# Tuning a minibinder against phosphoenolpyruvate guanylyltransferase

The target is phosphoenolpyruvate guanylyltransferase from a Chloroflexota bacterium.

Target sequence: MPATGWRAGMQYDQHMHVRVVVPHRGLEAAKTRLASVLSPDERGDLAARLLRRVLRTAHQVVPDVVVISPSADLAILVEESSGRLLVQRGMGLNTGLDQAREEAMKEGVDTLLVLHGDLPELDAPDVEALLAAVPSGGGGGVAIAPDRRGTGTNGLALRPPDAITFRFGTDSFAAHRAAAESAGVRFAIVQRPSLAFDLDTPEDLDEWLRSGVTA

Starting binder sequence: MKPKIINKKELKKEYNEVRKSPEMIKLQRKVIKAMIADEEIDQKKMMKTVVEFLLKRLERKKK

Predicted starting complex, target first:
């Protein structure tokens, strides 16, 4: 009996099982680029607040939400936010995502949505827009959400979950687009201000505060 | 009586002029600490102090 993604009353795309995966390094390793402006405790607390927002927002749209992390210490925070923690076996962001994808495919997940855990403005319409943007039809599809600089990837929806190779890291937006082109997989780009804004550097923190100056 | 018209463009411009000043950095940290302490506090409520600071600066510039 599938516990996620399937309900008799949700007949539109009635065989669709969606899983959200949020990669996270853990609270102690979080936000090191903010060390010049925030203490270690403040960085951990900020990371926790950001992760809770992403998990709770994702859960408003998708009941099956997983955090992939080398840090087991996230378990309580993740459970309180209606998610499940998967402890990653290897090092690195793409390695963790590969493990989460492997589990998802074994469990019959049809669409995998990767979201970063540091999106302070994320809202349910952003999650819906990413999922809706995945191209229909044979051959698979992906929807890619760049960061506001157009260089990173804040969200990546894949149908099937292995439609393309994960290329998170430097210039990941271009790398994911190139991976889709190489694989012959259709893709869509999703640009939404709230989805494009990740909070990682002192400059990001300043921009976030500046955007809040208006009534 | 001075008119109290809030111009978003003027506020953002003033913020950019003072954003690295010691006083603004202190206010920004105050906002972040409050938001960390209480998930129910929204950004707009906590930015009131920063907006008041910017309005006072804009008022002084008009004199």
């Amino acid at each position: 009996m599938p516990a996620t993604g399937w309900r008799a009353g949700m007949q539109y795309d009635q065989h669709m099982h969606v899983r959200v995966v949020v990669p996270h390094r853990g609270l102690e390793a979080a936000k090191t680029r903010l060390a010049s402006v925030l203490s270690p405790d403040e960085r951990g607390d900020l990371a926790a607040r950001l992760l809770r927002r992403v998990l709770r927002t994702a859960h408003q749209v998708v009941p099956d939400v997983v955090v992939i992390s080398p840090s087991a210490d996230l378990a309580i925070l993740v459970e309180e936010s209606s998610g499940r923690l998967l402890v990653q076996r290897g090092m690195g962001l793409n390695t963790g995502l590969d493990q989460a994808r492997e589990e998802a495919m074994k469990e019959g997940v049809d669409t995998l949505l990767v979201l970063h855990g540091d999106l302070p403005e994320l809202d349910a319409p952003d999650v819906e827009a990413l999922l809706a943007a995945v191209p229909s039809g044979g051959g698979g599809g992906v929807a890619i959400a760049p960061d506001r600089r157009g260089t990173g990837t804040n969200g990546l929806a894949l149908r099937p979950p292995d439609a393309i190779t994960f290329r998170f890291g430097t210039d990941s937006f271009a790398a994911h687009r190139a991976a889709a082109e190489s694989a012959g997989v259709r893709f869509a780009i999703v640009q939404r201000p709230s989805l494009a804004f990740d909070l990682d550097t002192p400059e990001d923190l300043d921009e976030w505060l500046r955007s809040g100056v208006t009534a | 009586m001075k008119p109290k018209i809030i111009n978003k463009k003027e506020l953002k411009k003033e913020y950019n002029e003072v954003r690295k000043s010691p006083e603004m950095i202190k206010l920004q940290r105050k906002v972040i600490k409050a938001m960390i302490a209480d998930e129910e506090i929204d950004q707009k409520k906590m930015m009131k102090t920063v907006v008041e600071f910017l309005l006072k600066r804009l008022e002084r510039k008009k004199k």

Every structure and binding outcome here is a computed prediction, and nothing has been measured.

## Design 1: N16A/Q43K/E52D

What happens when the binder takes N16A in helix 1, plus Q43K and E52D in helix 3?

Result: The ranking is essentially unchanged, so the starting binder remains the parent sequence, the best so far and the basis for the next design.

Originally, Q43 hydrogen-bonds to the backbone of target W208 and rests against W208 and G212. Binder N16 only grazes target R210, and E52 has no consistent partner. The variant cannot be placed reliably, so its contacts are unknown.

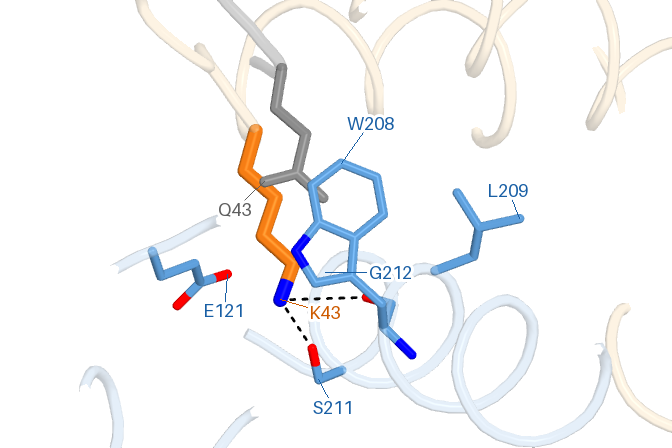
Q43K near target E121, W208 and G212, with the old side chain in gray, the new one in orange and target residues in blue. Only one of the repeated predictions is pictured each time, with dashes for its possible hydrogen bonds; the description keeps to bonds found in a majority of the models.

## Design 2: Q28L

How does leucine fare in place of Q28 in binder helix 2?

Result: The modelled interaction gets weaker, and Q28L is dropped.

Q28 donates a hydrogen bond to target D206 while lying against L209. Leucine could suit the greasy L209 but has nothing to offer a carboxylate. The lost bond is a plausible cause, though the variant's binding position is uncertain.

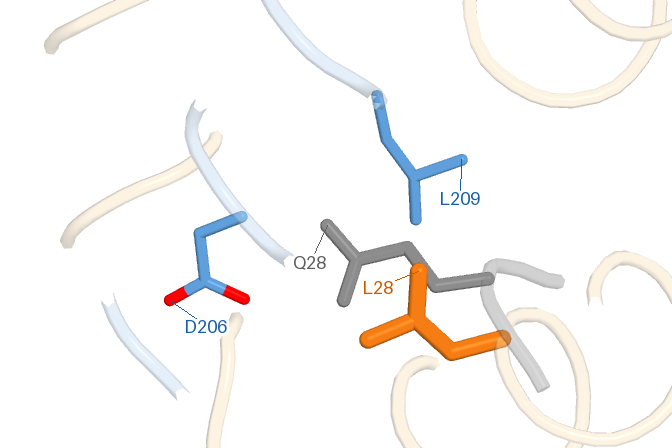
Q28L beside target D206 and L209.

## Design 3: M35F

What does phenylalanine do at position 35, late in binder helix 2?

Result: M35F is expected to enhance affinity greatly, and it joins the parent sequence.

M35 lies against target R49 and W208. F35 keeps both contacts and the backbone hydrogen bond to R49, and also reaches target L46 and L50. A broad, rigid ring probably fills this hydrophobic pocket better than a slender methionine. Nearby, binder M46 now meets target W208, while binder Q43 stops leaning on it and D38 loses its backbone hydrogen bond to R49.

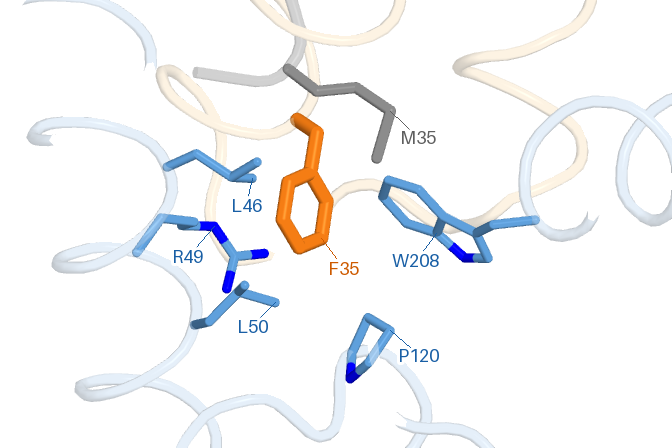
M35F among target L46, R49, L50, P120 and W208.

## Design 4: Y15E

What follows from swapping Y15, in binder helix 1, for glutamate?

Result: This design ranks far lower, so tyrosine stays.

Y15 hydrogen-bonds to target D206 and covers L209 and R210. Glutamate gives up both the ring and the hydroxyl donor, and could bring negative charge close to D206. Any of these might hurt, but the prediction finds no dependable arrangement in which to tell them apart.

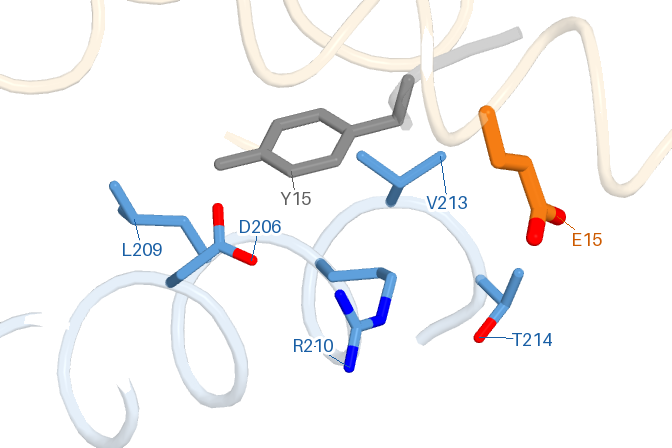
Y15E laid onto the earlier design's pose, near target D206, L209 and R210.

## Design 5: N16R

How does the next position in binder helix 1 respond to arginine?

Result: Predicted binding weakens, and the parent sequence keeps N16.

N16 only brushes target R210, and R16 finds no lasting partner. Elsewhere, binder Q28 gains a hydrogen bond to target D206, while binder K8 and Y15 lose touch with target T214 and L209, respectively. Repulsion from R210 is conceivable, but these mixed changes give no clear explanation.

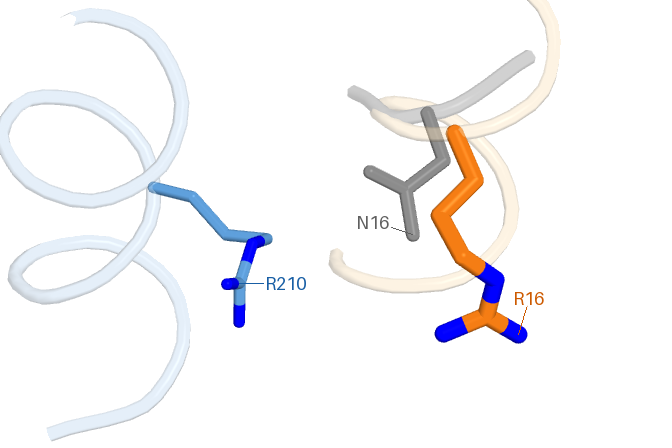
N16R near target R210.

## Design 6: R19K/D38E/E39Y

What is the effect of R19K in binder helix 1, together with D38E and E39Y in the loop after helix 2?

Result: The modelled interaction becomes much weaker, and none of the three is kept.

In the parent sequence, R19 and D38 make only glancing contact with target D206 and R49, respectively. E39 does more, with a backbone hydrogen bond to target R49 and salt bridges to R52 and R56. Tyrosine cannot form those salt bridges, but with simultaneous substitutions and no trustworthy model of the complex, the cause stays open.

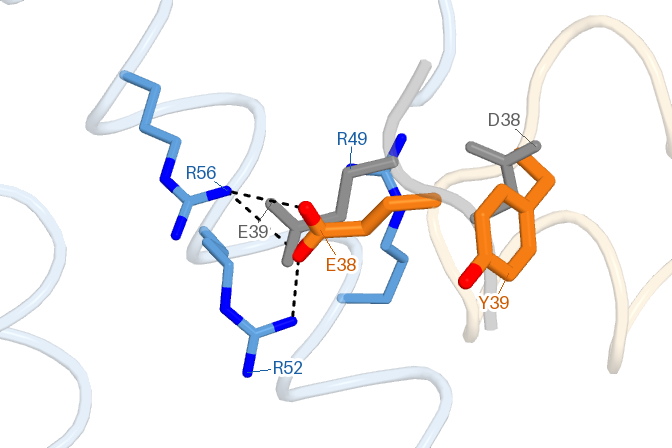
D38E and E39Y near target R49, R52 and R56.

## Design 7: Q43R

What does arginine do in place of Q43, at the start of binder helix 3?

Result: The design ranks higher and becomes the parent sequence.

Q43 touches target G212 and A215. R43 instead forms a salt bridge with target E121 and hydrogen-bonds to S211 and the backbone of W208. Its long reach and branched guanidinium group seem suited to this cluster of acceptors. Lysine brought no gain in design 1, hinting that charge alone is insufficient, although that design had other substitutions and a different parent sequence.

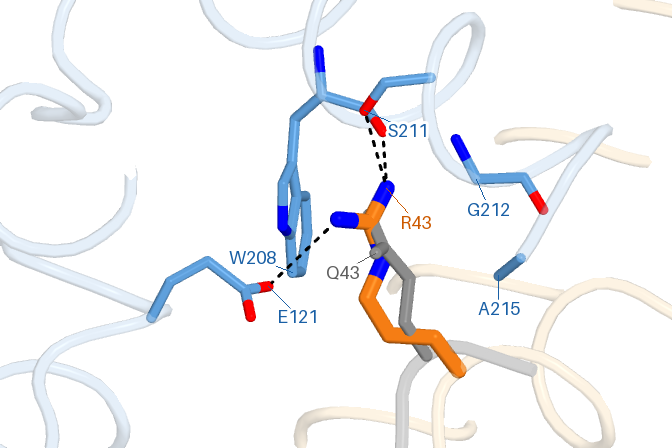
Q43R with target E121, W208, S211, G212 and A215.

## Design 8: R29Q

What happens when R29, in binder helix 2, becomes glutamine?

Result: Predicted affinity holds about level, and the parent sequence stays as it is.

Both side chains hydrogen-bond to the backbone of target V37, but only arginine adds a salt bridge to E42. That bridge appears dispensable, as surface charge pairs often are when water can satisfy both partners.

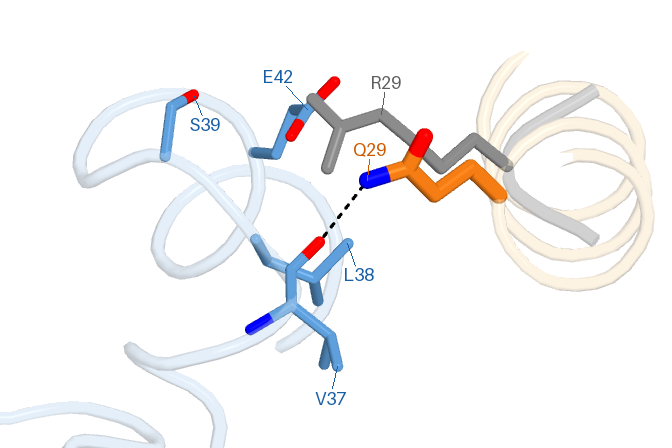
R29Q beside target V37, L38, S39 and E42.

## Design 9: F35M

With R43 now in the binder, what does returning position 35 to methionine do?

Result: F35M is expected to reduce affinity sharply, so F35 remains.

Here the ring touches target L46, R49, L50, P120 and W208. Methionine gives these up and contacts L199 instead, and the backbone hydrogen bonds from binder positions 35 and 39 to target R49 disappear. This mirrors design 3 and supports reading F35 as an anchor.

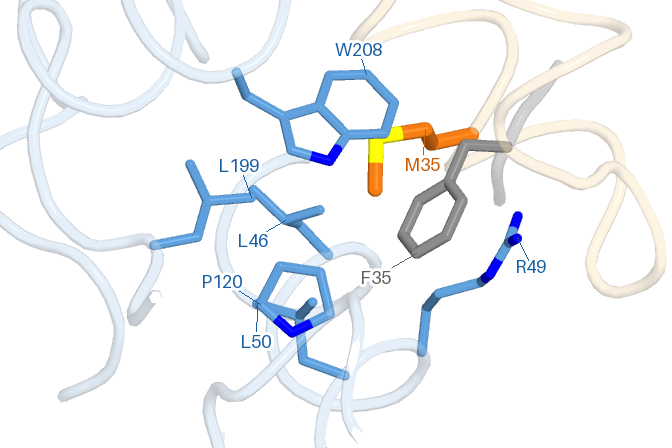
F35M with target L46, R49, L50, P120, L199 and W208.

## Design 10: L11W

How does tryptophan fare at position 11 in binder helix 1?

Result: The ranking falls steeply, and leucine is retained.

L11 makes only light contact with target V213. The much larger indole may crowd that spot or disturb the binder's own helices. This is conjecture, since the variant has no convincing docked position.

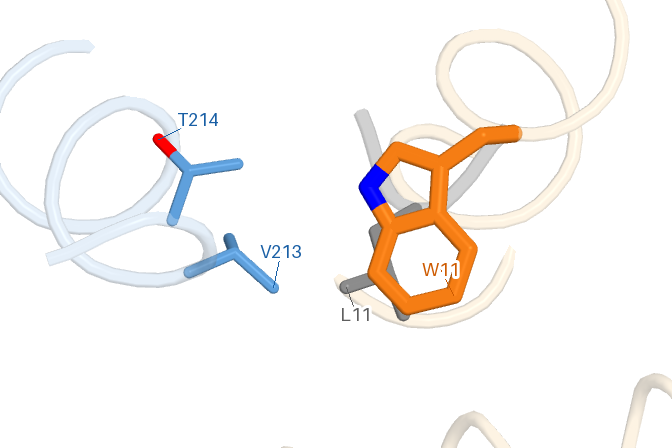
L11W laid onto the earlier design's pose, near target V213 and T214.

## Design 11: F35Y/I36T/L54D

What comes of combining F35Y and I36T in binder helix 2 with L54D in helix 3?

Result: The modelled interaction is far weaker, and the set is discarded.

Y35 still meets target L46, R49 and W208 but no longer reaches L50 or P120. T36 keeps isoleucine's neighbors, target D45 and L46. Binder position 54 trades a hydrophobic contact with target V213 for a salt bridge to R210. The binder also shifts, and its Y15 loses the hydrogen bond to target D206. Each substitution adds polarity at a hydrophobic contact, which may be costly, but none can be singled out.

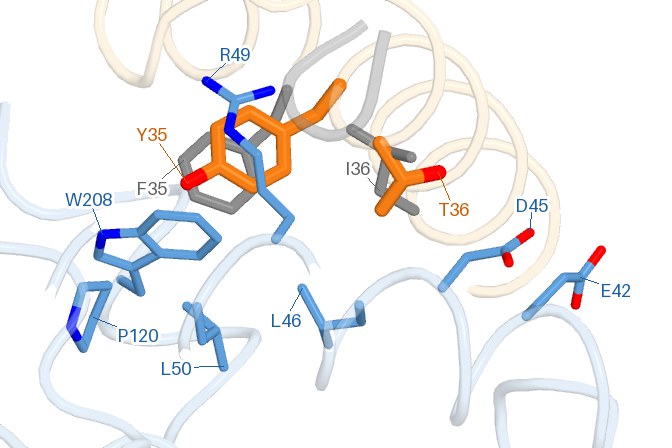
F35Y and I36T near target D45, L46, R49 and W208.

## Design 12: I25K

What does lysine do in place of I25 in binder helix 2?

Result: Predicted binding strengthens, and I25K is carried forward.

Neither residue contacts the target consistently. Elsewhere, binder K8 and Y15 gain hydrogen bonds to the backbone of target A215 and D206, respectively, and binder Q28 gains one to D206. Binder R29 loses its polar links to target V37 and E42. The benefit may be indirect, and the contacts do not show how it arises.

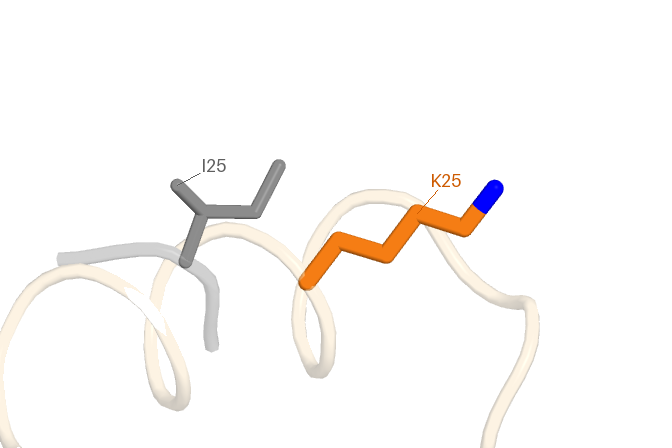
I25K, with no target residue close enough to be drawn.

## Design 13: L11P/R29E/F35Y

How does the binder respond to L11P in helix 1, along with R29E and F35Y in helix 2?

Result: This combination ranks far below the parent sequence and is set aside.

Before the change, L11 sits against target V213, R29 against V37, and F35 against L46, R49 and W208. No reliable complex emerges afterward. Proline can break a helix, glutamate may repel target E42, and tyrosine brings a hydroxyl into a hydrophobic pocket, so there are several suspects.

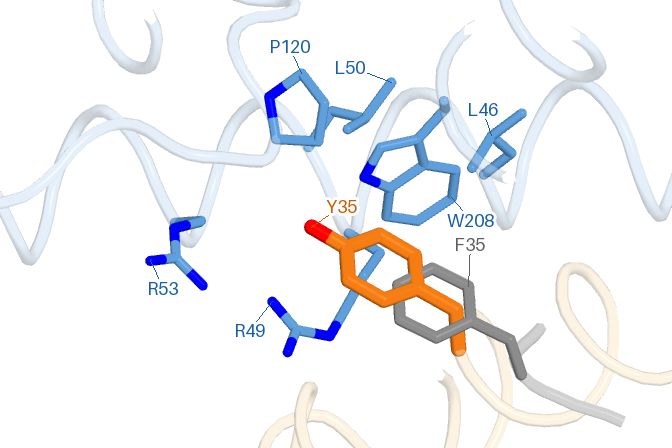
F35Y among target L46, R49, L50, R53, P120 and W208.

## Design 14: R29K/I32L/E39P

What about R29K and I32L in binder helix 2, with E39P in the following loop?

Result: Together they are expected to enhance affinity, and all three enter the parent sequence.

K29 preserves the contact with target V37. L32 keeps isoleucine's contact with target L205 and adds L38. P39 gives up salt bridges to target R49 and R52 yet retains the backbone hydrogen bond to R49. Leucine may fit better and proline may stiffen the loop, but their contributions cannot be separated. An acid at position 39 is evidently not essential here, which cautions against blaming design 6 on lost charge alone.

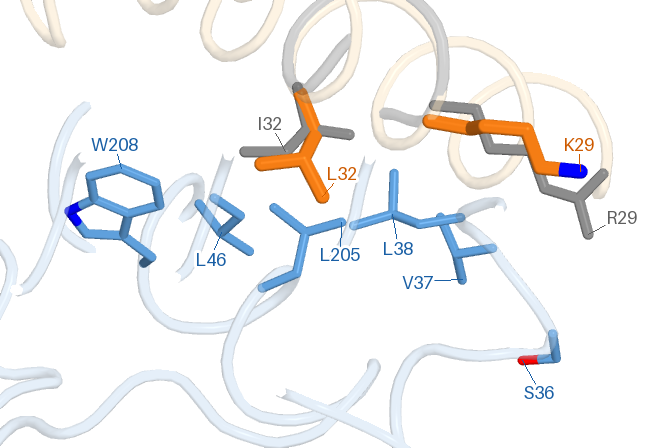
I32L and R29K near target V37, L38, L205 and W208.

## Design 15: K33L/D42N/R43Q

What follows from K33L in binder helix 2, D42N in the loop and R43Q in helix 3?

Result: The modelled interaction weakens substantially, so the parent sequence stands.

L33 still touches target E42 but loses lysine's salt bridge to it and the contact with L38. N42 lacks even aspartate's faint contact with target R49. Q43 keeps the hydrogen bond to the backbone of target W208 but loses the links to E121 and S211. That loss fits design 7, though the other substitutions may contribute.

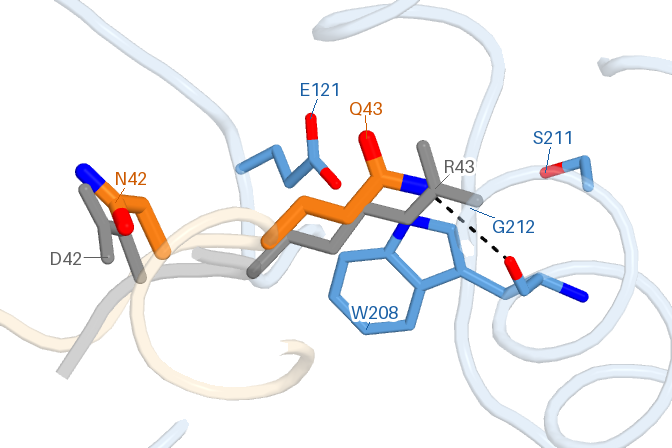
R43Q and D42N, with the old binder laid onto the new pose, near target E121, W208, S211 and G212.

## What this target wants from a binder

The best overall is design 14, carrying I25K/R29K/I32L/M35F/E39P/Q43R. It ranks far above the starting binder, and its interface is predicted with confidence.

Final binder sequence: MKPKIINKKELKKEYNEVRKSPEMKKLQKKVLKAFIADPEIDRKKMMKTVVEFLLKRLERKKK

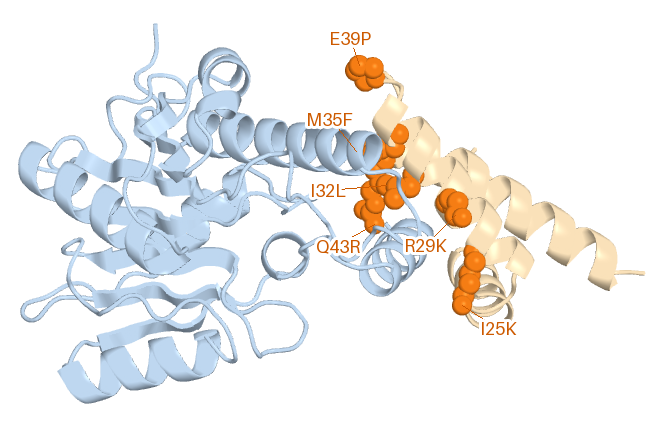
The whole final complex, with the target in pale blue, the binder in pale orange and side chains that differ from the start as orange spheres.

The predictions most clearly favor phenylalanine at binder position 35, nestled among target L46, R49 and W208, and arginine at 43, reaching target E121, S211 and the W208 backbone. They also favor keeping binder Y15 and Q28, which combine hydrogen bonds to target D206 with contact against L209.

Around these, hydrophobic binder residues L11, V31, L32, I36, M46, M47 and V50 cover target L38, L46 and the helix bearing L205, W208, L209 and V213. The binder's loop holds target R49 through backbone hydrogen bonds. Position 29 tolerates losing its salt bridge, and lysine is preferred to isoleucine at 25 for unclear reasons.

The models argue against methionine at binder position 35, glutamate at 15, leucine at 28, tryptophan at 11 and arginine at 16. Tyrosine at 35 and proline at 11 also look risky, although they appear only alongside other substitutions.